# A nanobody against a VapC family toxin

Our target, a type II toxin-antitoxin system VapC family toxin from Verrucomicrobiae, has this sequence: MKVLVDSHIAVWWLDDPSRLSQRAREVIADPANEVFLSAATVWELGLKIAKGKLLMPVDFTDVLREDGFSDLPITVDHANASIHLPRHHGDPFDRLLIAQAIVDDLVLITRDAAMFEYELALLKG

Our starting binder is a 112-residue nanobody: EVQLVESGGGLVQAGGSLRLSCVASGIDVEDYGLAWYRQPPGNERDWVATIVDDDLRYADSVKGRFTVSRDNAKNTLYLQMNSLEPEDTATYYCWDHENKIWGQGTLVTVSS

The site lies mainly on the target's C-terminal stretch, running from a helix bearing Ala113, Phe116 and Glu117, through a loop, into a strand of Leu122, Leu123 and Lys124. The target's Arg23 and His88 sit alongside.

Every structure and outcome here is computed, and none is measured. Each variant is built on, and compared with, the best binder so far, which we call the working design. Numbering is sequential along each chain, with no antibody scheme.

## 1. Aspartate 53 to asparagine

We begin in the binder's CDR2, where Asp53 forms a salt bridge with the target's Lys124. The predicted effect of asparagine on binding is neutral. Asn53 hydrogen-bonds to the same lysine, so a similarly shaped polar group seems able to stand in for the charge. We keep aspartate.

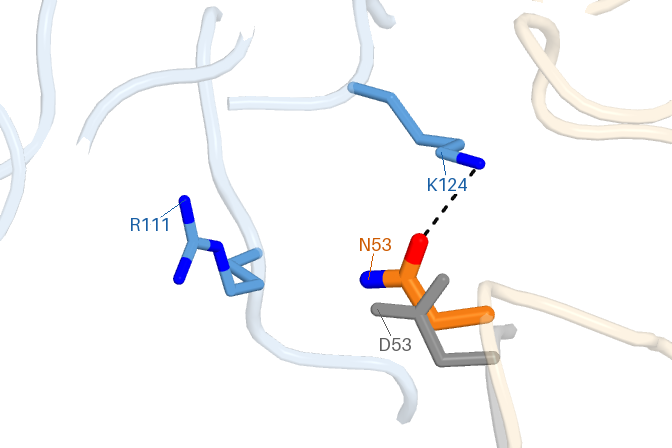
Aspartate 53 to asparagine near Arg111 and Lys124, with the old side chain gray, the new one orange and target residues blue. The close-ups each come from a single predicted structure, whose polar contacts are dashed; the discussion ignores those that don't recur across predictions.

## 2. Valine 52 to phenylalanine, aspartate 55 to glutamate

Also in CDR2, Val52 rests against the target's Ala113, Phe116 and Lys124, while Asp55 touches Ala113. Relative to the working design, predicted binding deteriorates. No reliable pose emerges. The ring may crowd valine's space, but we cannot separate the replacements, and we keep neither.

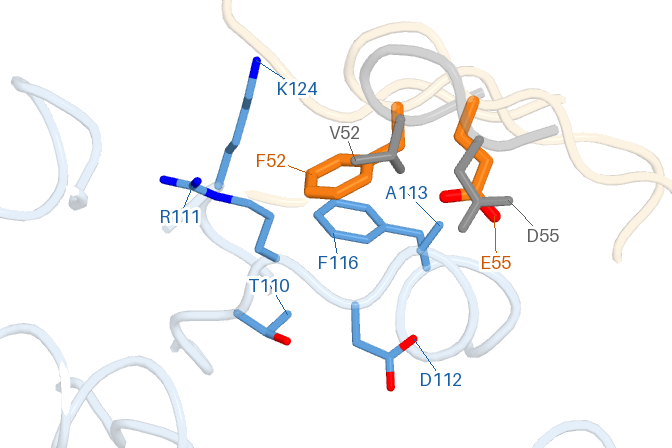
Valine 52 to phenylalanine and aspartate 55 to glutamate, near the target's Ala113, Phe116 and Lys124.

## 3. Histidine 97 to aspartate

In CDR3, His97 lies against the target's Phe116 and Leu122, hydrogen-bonds to the backbone of Phe116 and Leu120, and pairs its own backbone with Leu122. According to the model, aspartate greatly decreases binding. Its placement is uncertain, but a negative charge probably sits badly among hydrophobic side chains and backbone carbonyls.

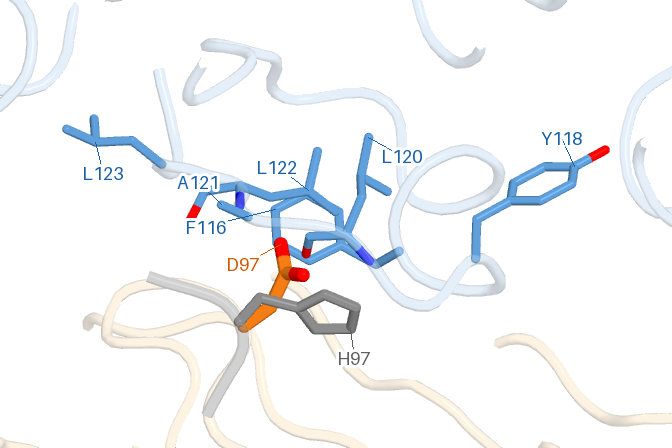
Histidine 97 to aspartate, overlaid on the earlier pose beside the target's Phe116, Leu120 and Leu122.

## 4. Glutamate 98 to isoleucine

Next door, the binder's Glu98 makes a salt bridge to the target's Arg23, a backbone hydrogen bond with Leu122 and contact with Leu123. The computed effect of isoleucine is strongly negative. There is no dependable pose to inspect, though losing the charge that pairs with Arg23 is a plausible cause.

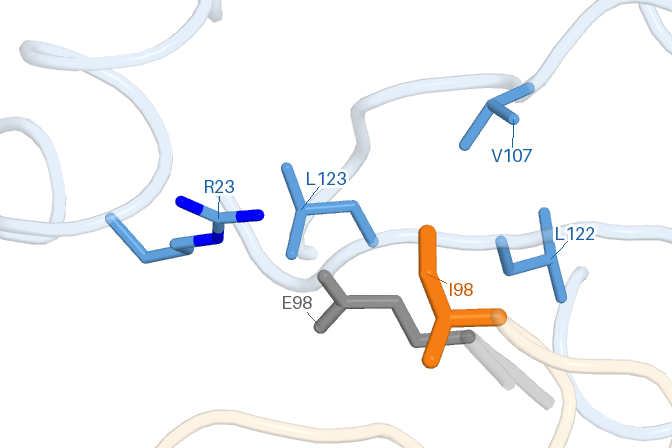
Glutamate 98 to isoleucine, near the target's Arg23, Leu122 and Leu123.

## 5. Histidine 97 to proline

We return to the binder's His97, with its packing and hydrogen bonds around the target's Phe116, Leu120 and Leu122. With proline, predicted binding improves, and this becomes the working design.

Pro97 gives up the hydrogen bonds to Phe116 and Leu120, yet still nestles against Phe116 and Leu122 and keeps the backbone bond to Leu122. The binder's Val52 also gains contact with the target's Arg111. Proline's nonpolar ring probably suits this patch while holding CDR3 in a useful shape.

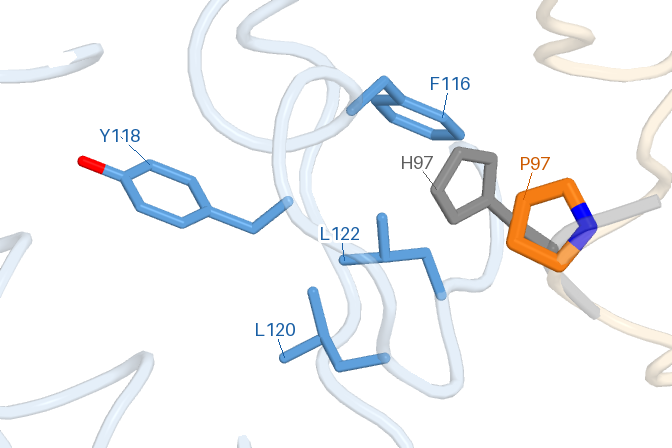
Histidine 97 to proline, beside the target's Phe116, Leu120 and Leu122.

## 6. Aspartate 53 to threonine

The binder's Asp53 now both leans on the target's Lys124 and pairs with its charge. According to the model, threonine sharply decreases binding, and the pose is unresolved. Asparagine was tolerated, so lost charge is unlikely to be the whole story. Threonine's short, branched side chain may fail to reach the lysine.

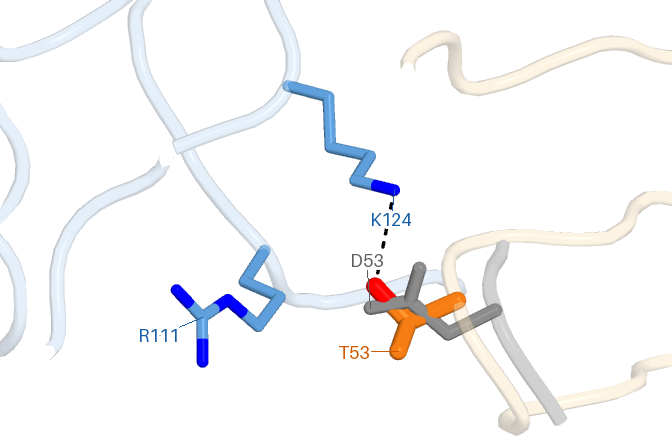
Aspartate 53 to threonine, near the target's Arg111 and Lys124.

## 7. Glycine 33 to proline, aspartate 55 to glutamate

Gly33, in CDR1, only grazes the target's Phe116 and Lys124, and Asp55 in CDR2 now just brushes Ala113. The predicted effect of the pair is roughly neutral, so the working design stands.

Both new side chains settle against those same partners, and the binder's Tyr37 adds a hydrogen bond to the target's Tyr118 backbone. However, the binder's Glu30 loses its backbone bond to Lys124, and Val52 leaves Arg111. Gains and losses may cancel.

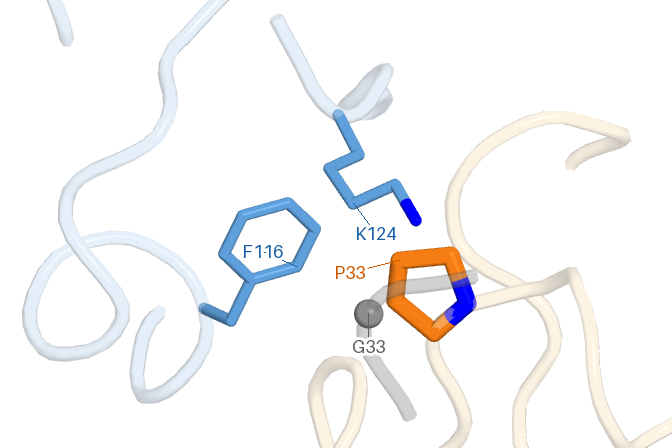
Glycine 33 to proline, beside the target's Phe116 and Lys124.

## 8. Valine 29 to isoleucine, glycine 33 to proline

Both positions are in CDR1: Val29 has no lasting target contact, and Gly33 skims the target's Phe116 and Lys124. Relative to the working design, modelled binding improves, and we carry both replacements forward.

Pro33 presses against Phe116 and Lys124, while Ile29 makes no regular contact. The binder's Glu30 and Val52 lose the same contacts as in the previous variant. Proline may fill a gap and isoleucine may support the loop, but neither is tested alone, so the credit belongs to the pair.

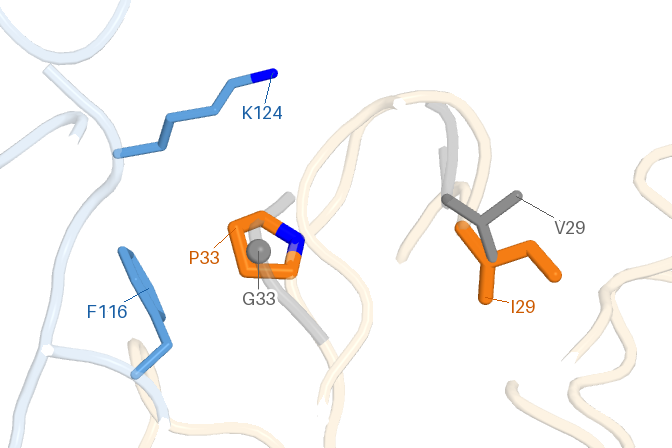
Valine 29 to isoleucine and glycine 33 to proline, with the target's Phe116 and Lys124.

## 9. Arginine 57 to alanine, proline 97 to phenylalanine

Arg57, in CDR2, lies along the target's Ala113, Ala114 and Glu117, forming a salt bridge with the last. The binder's Pro97 meets Phe116 and Leu122. According to the model, these replacements greatly decrease binding, leaving no trustworthy pose. Alanine removes reach and charge, phenylalanine adds bulk, and either could be responsible.

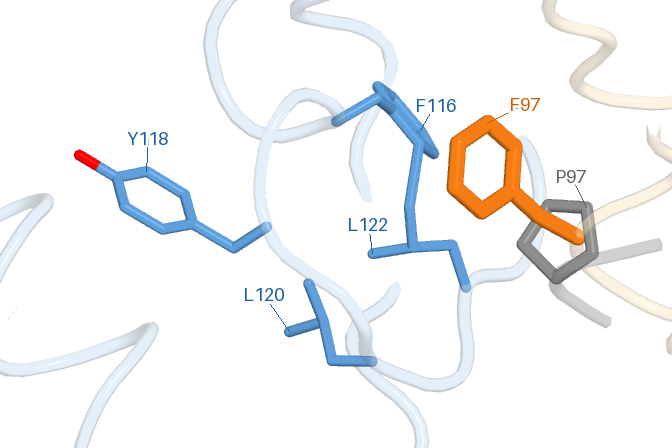
Proline 97 to phenylalanine, near the target's Phe116, Leu120 and Leu122.

## 10. Aspartate 31 to leucine, arginine 57 to lysine

In the working design, the backbone of CDR1's Asp31 hydrogen-bonds to the target's Lys124, and the binder's Arg57 spans Ala113, Ala114 and Glu117. The expected effect on binding is strongly negative.

Leu31 hardly meets Lys124, Lys57 touches only Ala113, and the binder's Trp47 loses the target's His88. Lysine keeps the positive charge without keeping the salt bridge, although the leucine may share the blame.

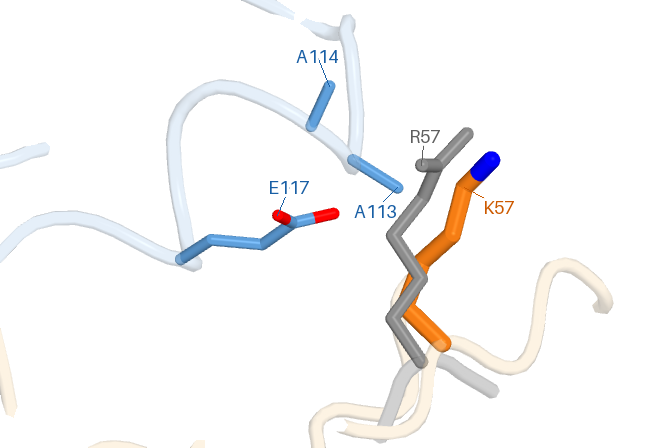
Arginine 57 to lysine, beside the target's Ala113, Ala114 and Glu117.

## 11. Proline 97 to alanine

The binder's Pro97 sits against the target's Phe116 and Leu122, with a backbone bond to the latter. With alanine, predicted binding deteriorates sharply.

Ala97 keeps all those contacts, so they do not explain the result. Elsewhere, the binder's Asp31 and Thr50 lose hydrogen bonds to the target's Lys124 and Phe116, and Trp47 leaves His88. The binder's Glu30 and Tyr32 gain bonds to Lys124 and Arg23. Perhaps proline's ring helps seat the whole interface.

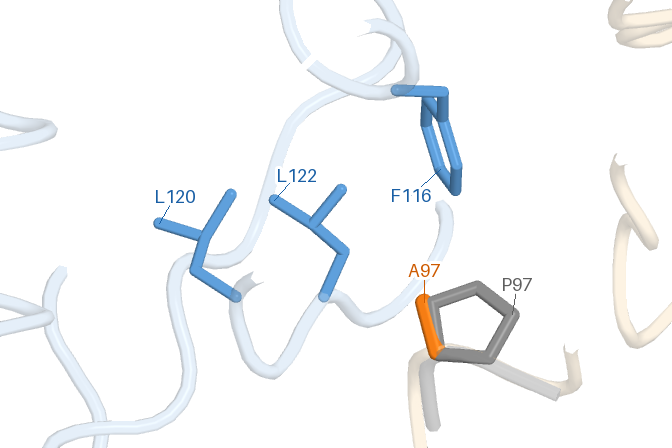
Proline 97 to alanine, beside the target's Phe116, Leu120 and Leu122.

## 12. Threonine 50 to phenylalanine, proline 97 to tyrosine

Thr50, in CDR2, touches the target's Phe116 and hydrogen-bonds to its backbone, while the binder's Pro97 contacts Phe116 and Leu122. According to the model, this pair greatly decreases binding.

Phe50 meets Ala113 and Phe116 but loses the hydrogen bond. Tyr97 keeps proline's contacts and adds a bond to Phe116's backbone. Meanwhile, the binder's Asp31 and Pro33 release the target's Lys124, and Trp47 releases His88. Together, the larger rings may wedge the surfaces apart.

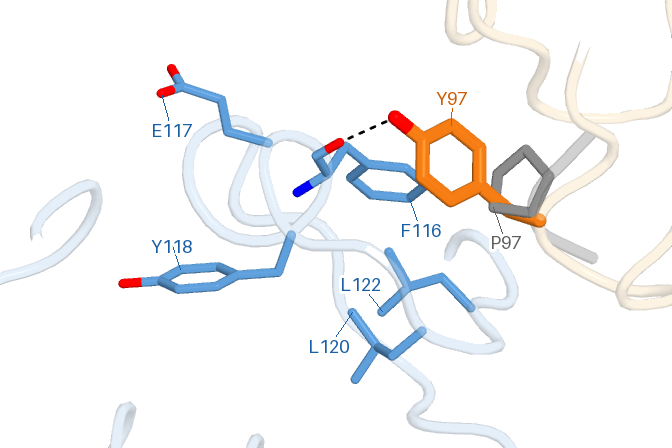
Proline 97 to tyrosine, beside the target's Phe116, Glu117 and Leu122.

## 13. Valine 52 to lysine

The binder's Val52 now rests on the target's Ala113 and Phe116. The computed effect of lysine is strongly negative, with no convincing pose. A long, charged side chain probably fits poorly on this nonpolar patch, particularly with the target's Arg111 and Lys124 nearby.

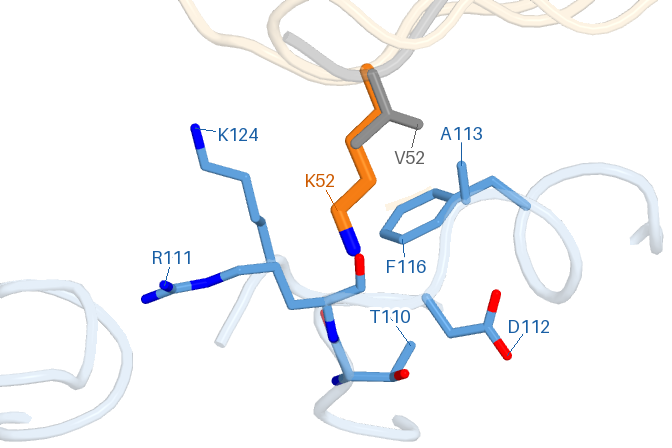
Valine 52 to lysine, overlaid on the earlier pose near the target's Arg111, Ala113, Phe116 and Lys124.

## 14. Valine 52 to proline, tryptophan 95 to glutamine

Here we pair the binder's Val52, against the target's Ala113 and Phe116, with CDR3's Trp95, now in only glancing contact with Glu119 and Leu120. Relative to the working design, predicted binding deteriorates severely, and the pose is uncertain. Proline could distort CDR2, or losing tryptophan could unsettle the nanobody's own packing; we cannot tell which.

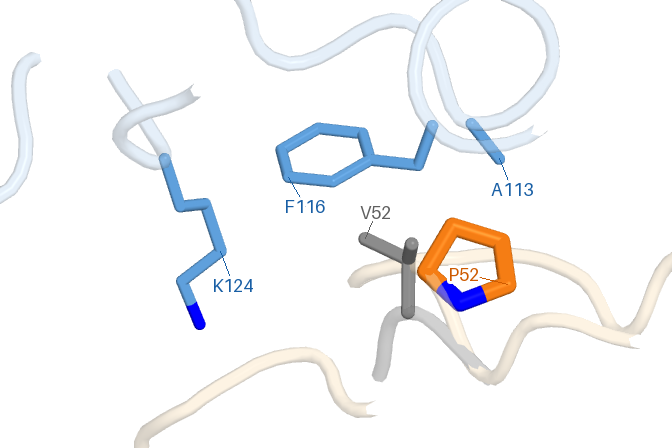
Valine 52 to proline, overlaid on the earlier pose near the target's Ala113, Phe116 and Lys124.

## 15. Glutamate 98 to proline

The binder's Glu98 still engages the target's Arg23, Leu123 and the backbone of Leu122. According to the model, proline greatly decreases binding, with no settled pose. Like isoleucine, it cannot pair with Arg23. It also lacks a backbone NH, which may disrupt bonding to the target's strand.

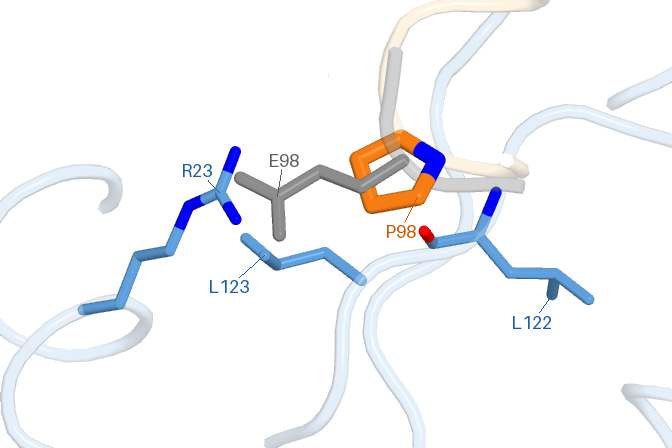
Glutamate 98 to proline, near the target's Arg23, Leu122 and Leu123.

## 16. Aspartate 53 to lysine

Back in CDR2, Asp53 holds its salt bridge to the target's Lys124. The predicted effect of lysine is strongly negative. Lys53 scarcely contacts Lys124, and the binder's Asp31 loses its backbone bond to that residue too. The likely reason is that a hydrogen-bond acceptor has given way to a repelling charge.

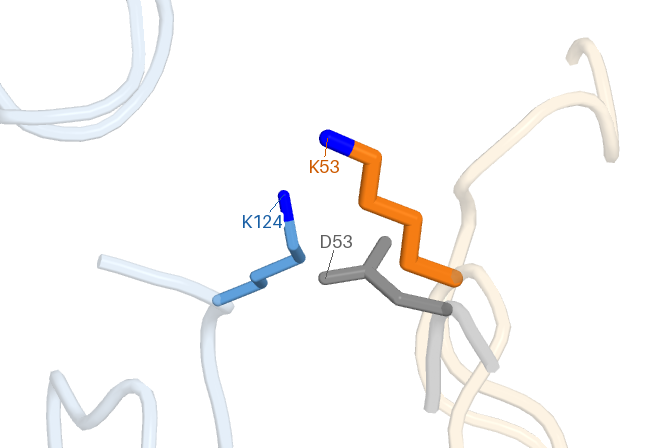
Aspartate 53 to lysine, beside the target's Lys124.

## 17. Arginine 57 to histidine

The binder's Arg57 covers the target's Ala113 and Ala114 and pairs with Glu117. With histidine, modelled binding persists essentially unchanged. His57 touches all three residues and hydrogen-bonds to Glu117, suggesting that a flat hydrogen-bond donor can serve without a salt bridge. We keep arginine.

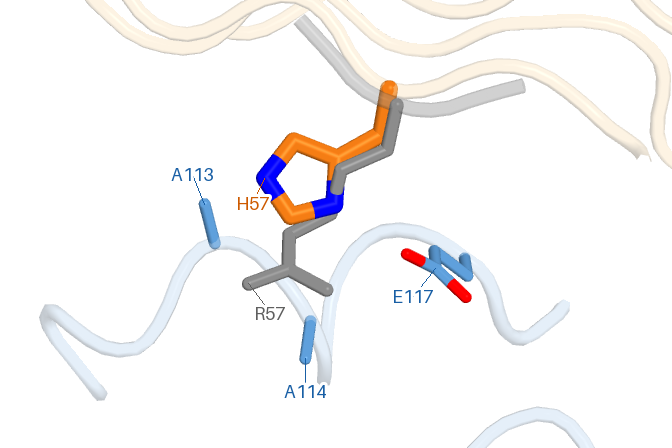
Arginine 57 to histidine, beside the target's Ala113, Ala114 and Glu117.

## 18. Arginine 57 to glutamine

We start again from the binder's Arg57, lying across the target's Ala113, Ala114 and Glu117. According to the model, glutamine decreases binding. Gln57 retains only Ala113, and the binder's Trp47 loses the target's His88, as in the variant containing Lys57. Polarity alone seems insufficient: the side chain apparently has to cover the helix and engage Glu117.

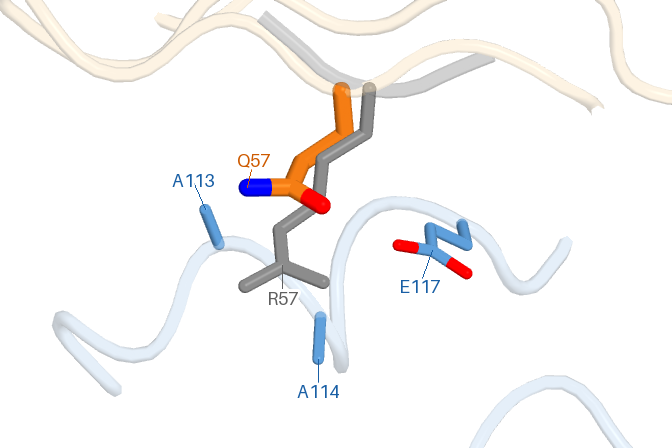
Arginine 57 to glutamine, beside the target's Ala113, Ala114 and Glu117.

## The resulting design

The best design is variant 8, carrying valine 29 to isoleucine, glycine 33 to proline and histidine 97 to proline. It is predicted to bind far better than the start, with moderate confidence in the interface.

Its sequence is: EVQLVESGGGLVQAGGSLRLSCVASGIDIEDYPLAWYRQPPGNERDWVATIVDDDLRYADSVKGRFTVSRDNAKNTLYLQMNSLEPEDTATYYCWDPENKIWGQGTLVTVSS

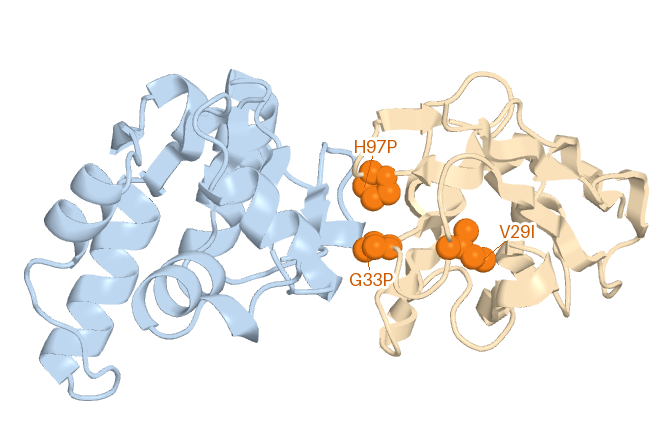
The whole final complex, with the target pale blue, the binder pale orange and side chains that differ from the start as orange spheres.

## What this target wants

The predictions favor compact side chains around the target's Phe116: the binder's Pro97, Val52, Thr50 and Pro33, the last alongside Ile29. Proline at 97 has the clearest support, outperforming both histidine and alanine while keeping the backbone bond to the target's Leu122.

Around that core, they favor specific polar partners: aspartate or asparagine at binder position 53 for the target's Lys124, arginine or histidine at 57 for Glu117, and glutamate at 98 for Arg23. The framework's Tyr37, Trp47 and Trp102 also contact the target, but remain untested.

The predictions argue against lysine at binder position 52, threonine or lysine at 53, glutamine at 57, aspartate or alanine at 97, and isoleucine or proline at 98. Large aromatic side chains at 50, 52 and 97 also look unpromising, though each appears only alongside another replacement.